# Antibody Fv design against a Mobiluncus RelE/ParE family toxin

The starting Fv covered the N-terminal helix of this type II toxin-antitoxin system toxin, along with neighbouring strands and loops. The surface combined hydrophobic and aromatic patches with charged side chains on the helix.

Target: MFIAPLAERQIDAIYAYLASALLVPETAIEIVDAIEEGILSLEVMPNQGALRKTGAYAGQYRQMFAGRFVIMYWVDDAARTVMVVAVKHTLQDF

Starting Fv: VH: EVQLVESGGGLVQPGGSLRLSCAASGFTLRTYEIHWVRQAPGKGLEWVASILPAMGLTYYADSVKGRFTISADTSKNTAYLQMNSLRAEDTAVYYCARLGGLRPGDYDDRMYWGQGTLVTVSS VL: DIQMTQSPSSLSASVGDRVTITCRASQSILNYLAWYQQKPGKAPKLLIYSASSLESGVPSRFSGSRSGTDFTLTISSLQPEDFATYYCQQYLITPLTFGQGTKVEIK

This is the structural model for those sequences.
């Protein structure tokens, strides 16, 4: 399991916003824990996320949901690992 | 070792278009964040746009949304900034910069900058 | 958007002086803060990343620190080559944002 630096910064940004801007640090911890638990589940069930069907990366990587957040990842079959590449709110796009 | 070389700056009239290039060497551009940052003469630094080529993700400052398009050609290890509907306030030195890294072992918290290319928008 | 408020906007100092520049983030950015030095006609040069980590080749008279959302760049003994403009920058989330800059001039 590898988590890209972009995904780490995005998780940290979610925490920092909830904890410091919205002043709900216990909720921030719960949401980050749910995201991390979702990521860890990919070690057991790497293909649970739906393949992306459109765009430049169609068929290359998958997405799964942790509450209102989407986790974008791909499965590196050669290395037998999951690569988490982004974490975003479901209402945010690119 | 890591190098970013911007090109394509010049003089253009308001309403005109220009395409900037950022040629990368010493690293594979596809797996890094590439940012454009500009600096108007005598002013501070302003972030303009970002691309994550491996993921096809792009981000834009509000001041340039709808007018500028960031893209990358990974086969040429080059990023681009297409600037349309240019205005006098777009006059600046435009820097290309690298941040992050998506693959294990590529992570870098340090932003590496090119030398910049001057864009002048004037009648 | 995260605003970076940098102060002072300029200062005059003598060689050998201790110089302190501050930067405040409008919300928590953890340690995702960089300091840059810029000389006229040149690209910004990285001094400090991760709030307090010194970039390779940067003299040890430069240091960075964090207290909550307040960040400080310190030059312990100002040298002739340190007269420049300094910027802080957060890189936690887009839009990436910079402080307005601090011009350090010779007295």
């Amino acid at each position: 399991m590898f988590i890209a630096p972009l995904a780490e910064r995005q998780i940290d940004a979610i925490y920092a916003y909830l904890a410091s801007a919205l002043l709900v640090p216990e909720t921030a911890i719960e949401i980050v824990d749910a995201i991390e638990e979702g990521i860890l589940s990919l070690e057991v069930m790497p293909n649970q996320g739906a393949l992306r069907k459109t765009g430049a990366y169609a068929g290359q990587y998958r997405q799964m949901f942790a509450g209102r957040f989407v986790i974008m990842y791909w499965v590196d079959d050669a290395a037998r690992t999951v690569m988490v590449v982004a974490v975003k709110h479901t209402l945010q796009d690119f | 070792e890591v190098q970013l070389v911007e090109s394509g700056g010049g003089l253009v009239q308001p309403g005109g278009s220009l395409r900037l290039s950022c040629a990368a060497s010493g690293f594979t551009l596809r797996t890094y964040e590439i940012h454009w940052v500009r600096q108007a003469p005598g002013k501070g630094l302003e972030w303009v746009a970002s691309i994550l080529p491996a993921m096809g993700l792009t981000y834009y400052a509000d001041s340039v949304k709808g007018r500028f398009t960031i893209s990358a050609d990974t086969s040429k290890n080059t990023a681009y900034l297409q600037m349309n509907s240019l205005r006098a306030e777009d006059t600046a030195v435009y820097y290309c910069a690298r941040l992050g890294g998506l693959r294990p072992g590529d992570y870098d918290d340090r932003m590496y900058w090119g030398q910049g290319t001057l864009v002048t928008v004037s009648s | 958007d995260i605003q970076m408020t940098q102060s002072p906007s300029s200062l005059s100092a003598s060689v050998g002086d201790r110089v302190t520049i501050t930067c405040r983030a409008s919300q928590s950015i953890l340690n995702y803060l960089a300091w840059y030095q810029q000389k006229p006609g040149k690209a910004p040069k990285l001094l400090i990343y991760s709030a307090s980590s010194l970039e390779s080749g940067v003299p040890s008279r430069f240091s960075g620190s964090r207290s909550g959302t307040d960040f400080t760049l310190t030059i312990s003994s100002l040298q002739p080559e340190d007269f420049a403009t300094y910027y802080c920058q957060q890189y936690l989330i887009t839009p990436l944002t910079f402080g307005q800059g601090t011009k350090v001039e010779i007295k």

H: and L: mark the binder's heavy and light chains, each numbered sequentially; unprefixed residues are the target's. All structures and binding outcomes here were computed, not measured. Each variant was made from the current lead, initially the starting Fv.

## Variant 1

H:P53S and H:A54G changed adjacent CDR-H2 residues, each with a backbone hydrogen bond to Tyr57. Relative to the starting Fv, they strengthened the predicted association and were carried forward. H:Ser53 kept its bond and H:Gly54 only grazed Tyr57 and Tyr61, while H:Leu99 gained packing against Arg9 and H:Leu102 against Val85. A more flexible loop may have let the heavy chain settle closer.

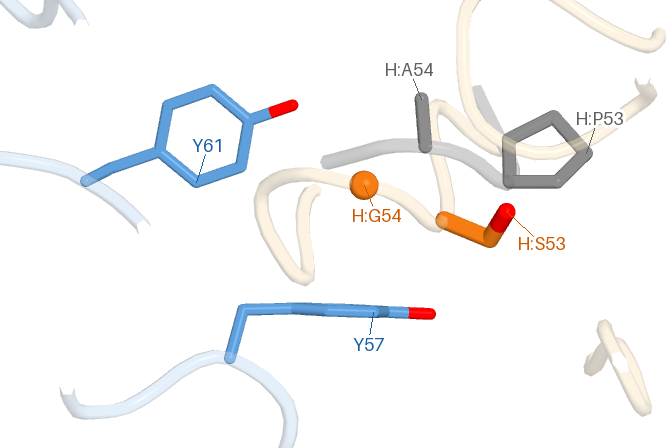
H:P53S and H:A54G near Tyr57 and Tyr61, with old side chains gray, new ones orange and target residues blue. These views use one predicted model apiece and draw its polar contacts as dashes; the text goes by what most predictions agree on, which may be fewer bonds.

## Variant 2

H:E33D shortened the salt-bridge partner of Arg9, H:P104K replaced a proline lying against Phe2 and Met83, and L:L92F enlarged a leucine contacting Asp12 and Ala13. The computed outcome was strongly negative for binding, with no reliable placement of the Fv. Shorter reach, charge on a hydrophobic patch or crowding could each have contributed.

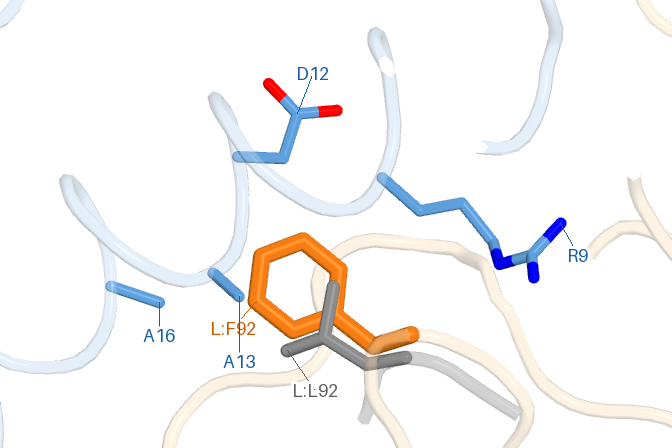
L:L92F, overlaid on the earlier pose, near Arg9, Asp12, Ala13 and Ala16.

## Variant 3

H:S53P and H:G54A restored the original residues beside Tyr57, while H:R103L replaced an arginine that then had no stable contact. Swapped into the current lead, they severely impaired predicted binding. No dependable binding mode emerged. Stiffening CDR-H2 probably cost something, but the leucine may have too.

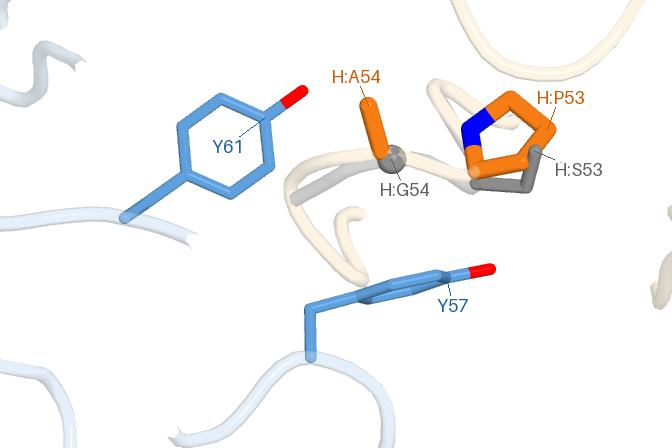
H:S53P and H:G54A, overlaid on the earlier pose, near Tyr57 and Tyr61.

## Variant 4

H:S53G changed a residue with a backbone bond to Tyr57, H:L99G removed a side chain resting on Arg9, and L:E55Q altered a noncontacting position. Relative to the current lead, they weakened the modelled association. H:Gly53 only brushed Tyr57, and neither H:Gly99 nor L:Gln55 engaged the target. H:Met55 also left Ala86 and H:Leu102 left Val85, suggesting a looser interface.

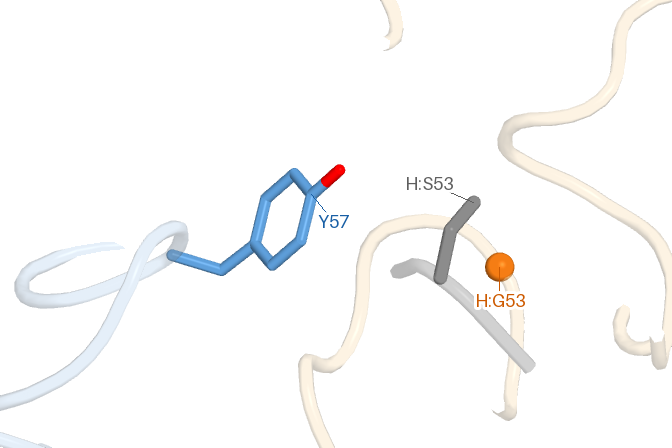
H:S53G beside Tyr57.

## Variant 5

H:R30S, H:T31S and H:Y59N put smaller polar residues at positions lacking steady contact. The computed outcome was positive for binding, and this variant became the current lead. Both serines hydrogen-bonded to Tyr57, and H:Asn59 lay against Asp93. These gains apparently outweighed the lost packing of H:Leu52 with Leu6 and H:Met55 with Ala86.

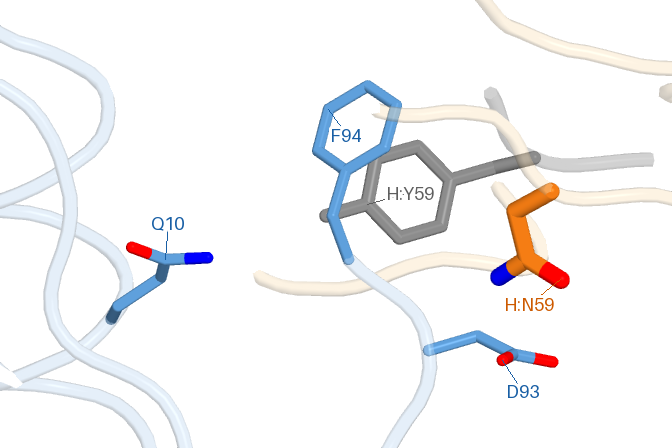
H:Y59N near Gln10, Asp93 and Phe94.

## Variant 6

H:T28S changed a residue grazing Tyr57, H:G54A added a methyl where the two backbones hydrogen-bonded at Tyr57, and H:N59Y replaced the partner of Asp93. Introduced into the current lead, they greatly impaired predicted binding. H:Ala54 packed against Tyr57 instead of bonding, and the other new residues made no lasting contact. Heavy-chain contacts with Tyr61, Val85 and Phe94 also lapsed, perhaps because the methyl held the loop away.

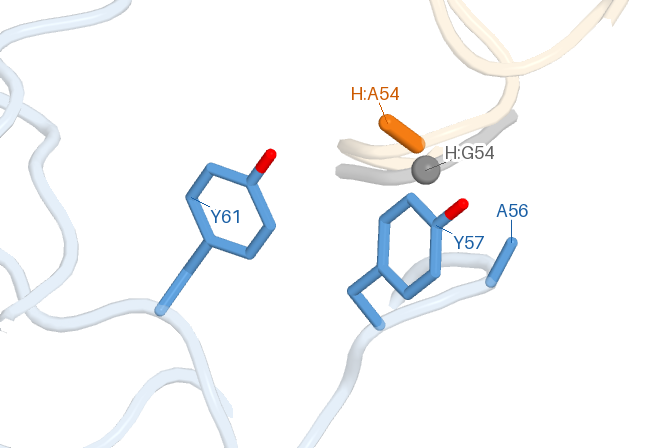
H:G54A near Ala56, Tyr57 and Tyr61.

## Variant 7

H:S30Q lengthened a hydrogen-bond partner of Tyr57, and H:E33D shortened the glutamate contacting Leu6 and Arg9. H:M55W replaced a methionine nestled among Tyr61, Met72 and Val85, with backbone bonds to Arg52 and Tyr61. The predicted association was far weaker than the current lead's, and the Fv's position was uncertain. Tryptophan may have been too bulky, or aspartate too short.

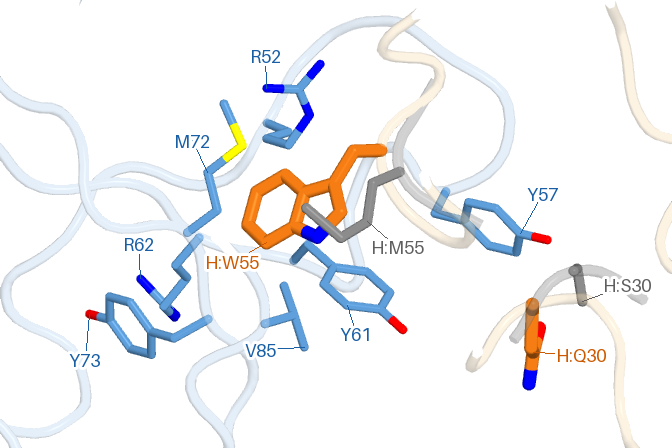
H:M55W and H:S30Q, with target residues including Tyr57, Tyr61, Met72 and Val85.

## Variant 8

H:S30F removed a hydroxyl bonded to Tyr57, H:R103T replaced an arginine now lying against Trp74, and L:L30N changed a leucine contacting Asp12. The computed outcome was strongly negative. H:Phe30 packed against Tyr57, while H:Thr103 merely brushed Pro5 and L:Asn30 brushed Asp12. H:Leu52 regained Leu6, but L:Tyr91 lost its backbone bond to Arg9. The new packing seemingly could not replace the contacts given up.

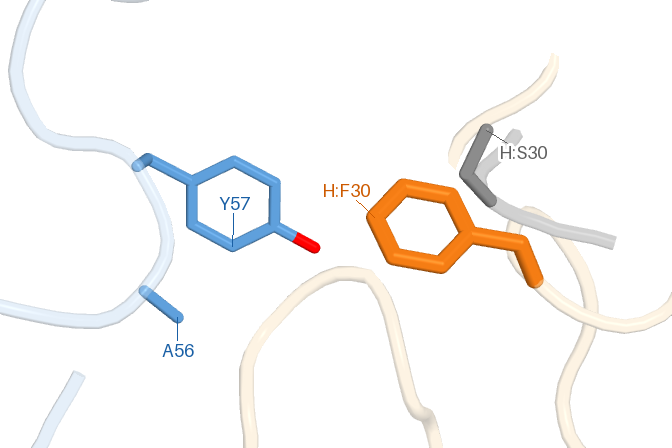
H:S30F beside Ala56 and Tyr57.

## Variant 9

H:I51W enlarged a residue grazing Phe94, and H:R103H exchanged the arginine against Trp74. Swapped into the current lead, they impaired predicted binding. H:His103 still met Trp74, H:Trp51 had no stable contact, and H:Met55 regained Ala86. These contacts do not clearly explain the decline.

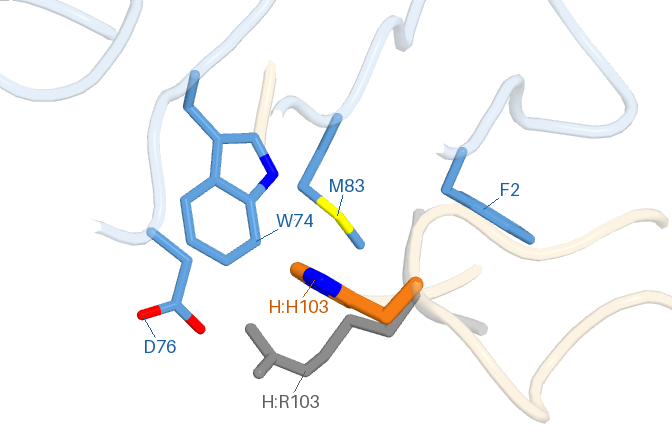
H:R103H near Phe2, Trp74, Asp76 and Met83.

## Variant 10

H:T28I altered a marginal Tyr57 contact. L:Y32D and L:L92F replaced residues packed against Arg9 and Asp12, the tyrosine also hydrogen-bonding to Asp12 and the leucine reaching Ala13. Relative to the current lead, they greatly weakened the modelled association, leaving no trustworthy pose. Aspartate may have repelled Asp12, and phenylalanine may have crowded the helix.

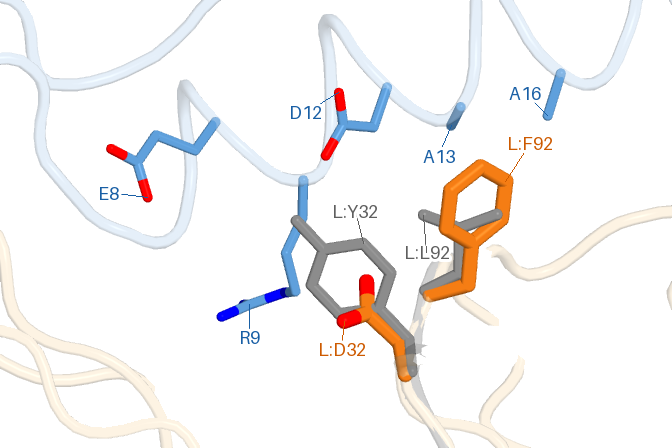
L:Y32D and L:L92F, overlaid on the earlier pose, near Glu8, Arg9, Asp12 and Ala13.

## Variant 11

H:G56D added a side chain where glycine skimmed Thr54, Gly55 and Tyr61, and H:D109E lengthened a noncontacting residue. The computed outcome was essentially flat, so neither was kept. H:Asp56 hydrogen-bonded to Thr54 and packed against Thr54 and Gly55, while H:Glu109 stayed unengaged. The cost of stripping water from a carboxylate may have offset the new bond.

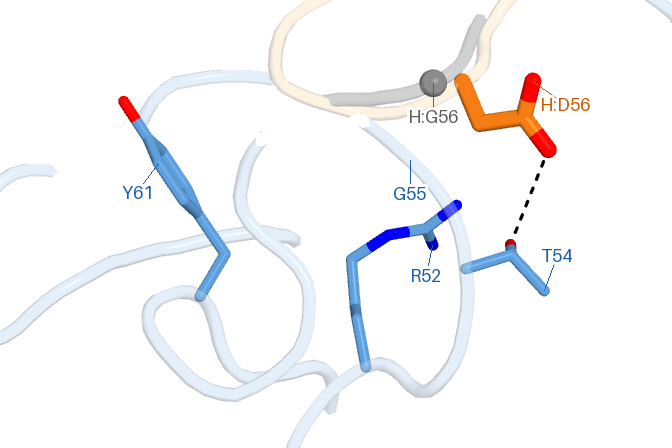
H:G56D near Arg52, Thr54, Gly55 and Tyr61.

## Variant 12

H:G56D again replaced the glycine near Thr54, now with L:L30P at the leucine contacting Asp12 and L:E55Q away from the contacts. Together they greatly boosted predicted binding, and this variant became the current lead. H:Asp56 bonded to Thr54, H:Gly54 gained a backbone bond with Ala56, H:Ser30 packed against Tyr57, and H:Met55 reached Trp74. Neither new light-chain residue made steady contact, and L:Tyr91 lost its backbone bond to Arg9. Given variant 11, the gain probably depended on the combination, perhaps through a closer fit of CDR-H2.

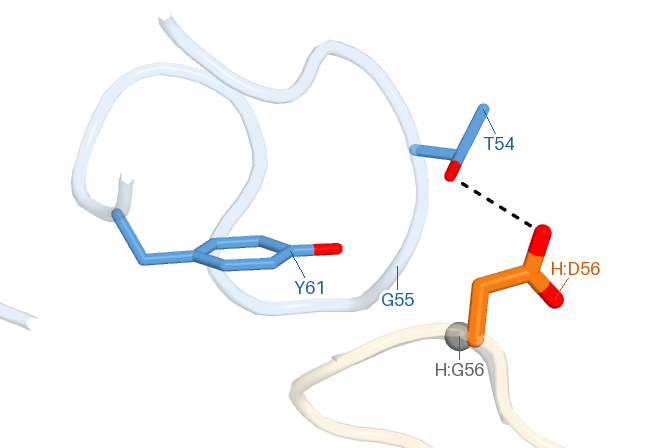
H:G56D near Thr54, Gly55 and Tyr61.

## Variant 13

H:R103H changed the arginine against Trp74, H:P104V the proline against Phe2 and Met83, and L:Y91H the tyrosine against Arg9. Relative to the current lead, they sharply weakened the predicted association. The complex could not be modelled with confidence. Losing proline may have disturbed the shape of CDR-H3, although its effect was not isolated.

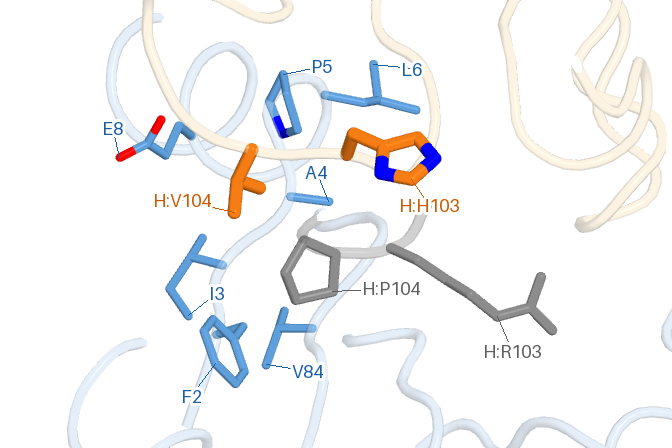
H:R103H and H:P104V, overlaid on the earlier pose, with target residues including Phe2, Ile3, Ala4 and Pro5.

## Variant 14

H:I51S shrank a residue grazing Phe94, H:R103Y replaced a partner of Trp74, and L:Y32S removed the ring contacting Arg9 and Asp12. The computed outcome was strongly negative, with no convincing docked arrangement. Serine probably lacked tyrosine's reach across the helix, though either heavy-chain mutation could also have mattered.

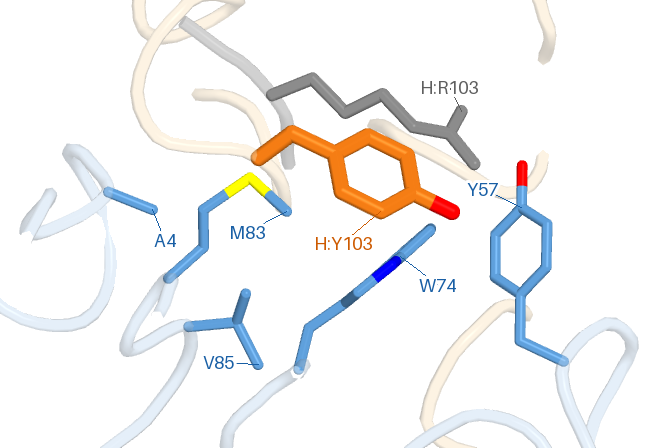
H:R103Y, overlaid on the earlier pose, near Ala4, Tyr57, Trp74, Met83 and Val85.

## Variant 15

H:T58M changed a residue skimming Asp93 and Phe94, H:G100L enlarged a glycine brushing Pro5 and Arg9, and L:Y32K replaced the tyrosine bonded to Asp12. Placed in the current lead, they severely impaired predicted binding, and the pose became uncertain. Lysine could in principle pair with Asp12, but loss of the ring or added heavy-chain bulk may have dominated.

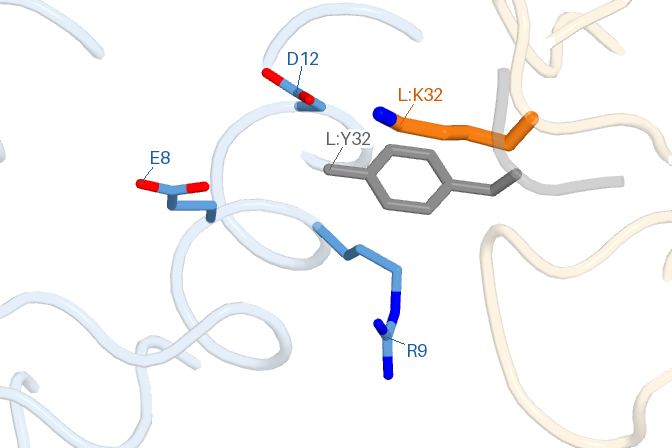
L:Y32K near Glu8, Arg9 and Asp12.

## Variant 16

H:G54I replaced the glycine whose backbone bonded to Ala56 and Tyr57, and H:T58P changed the threonine near Asp93 and Phe94. They greatly weakened the modelled association relative to the current lead. The Fv shifted, with H:Ile54 resting on Tyr57 and H:Pro58 disengaged. New packing formed at Leu6 and Met72, but H:Leu52 left Phe94, and the bonds from H:Ser31 to Tyr57 and H:Ser53 to Ala56 disappeared. Bulk or rigidity probably disrupted the backbone pairing.

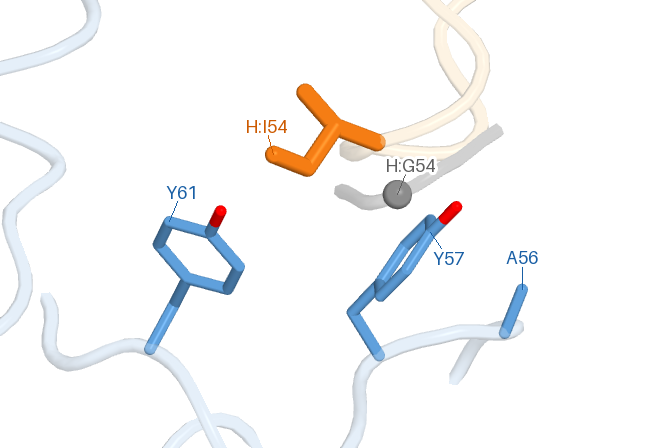
H:G54I near Ala56, Tyr57 and Tyr61.

## The final design and what the target favored

Variant 12 was the best overall, with far better predicted binding than the start. It carried H:R30S, H:T31S, H:P53S, H:A54G, H:G56D, H:Y59N, L:L30P and L:E55Q.

Final Fv: VH: EVQLVESGGGLVQPGGSLRLSCAASGFTLSSYEIHWVRQAPGKGLEWVASILSGMDLTNYADSVKGRFTISADTSKNTAYLQMNSLRAEDTAVYYCARLGGLRPGDYDDRMYWGQGTLVTVSS VL: DIQMTQSPSSLSASVGDRVTITCRASQSIPNYLAWYQQKPGKAPKLLIYSASSLQSGVPSRFSGSRSGTDFTLTISSLQPEDFATYYCQQYLITPLTFGQGTKVEIK

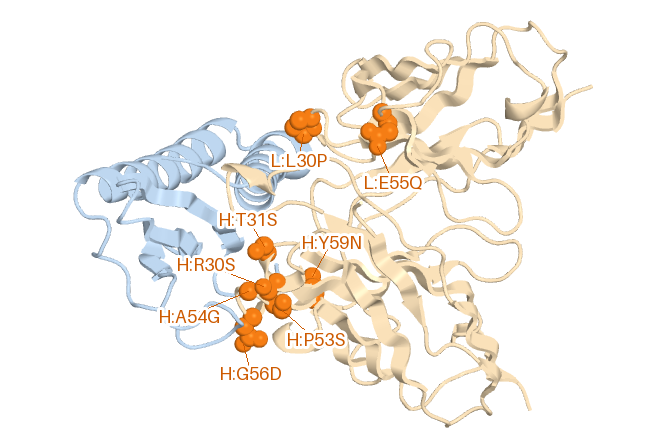
The final complex, with the target pale blue, the binder pale orange and side chains that differ from the start as orange spheres.

Because mutations came in groups, single-position preferences remain inferences. Around the target loop from Thr54 to Tyr57, the predictions favored small residues able to hydrogen-bond: H:Ser30, H:Ser31 and H:Asp56, with H:Ser53 and H:Gly54 pairing backbone to backbone.

Hydrophobic side chains suited the neighbouring surface. H:Met55 and H:Leu102 covered Trp74 and Val85, H:Leu52 and H:Leu57 met Phe94, and H:Pro104 and H:Tyr107 met Phe2. On the helix, the models favored a long acidic side chain, H:Glu33, paired with Arg9, packing from H:Leu99, L:Tyr91 and L:Leu92, and an aromatic hydrogen-bond partner for Asp12 in L:Tyr32.

The predictions disfavored variants that enlarged H:Gly54, shortened H:Glu33, put phenylalanine in place of L:Leu92, or replaced either L:Tyr32 or the arginine beside Trp74, H:Arg103.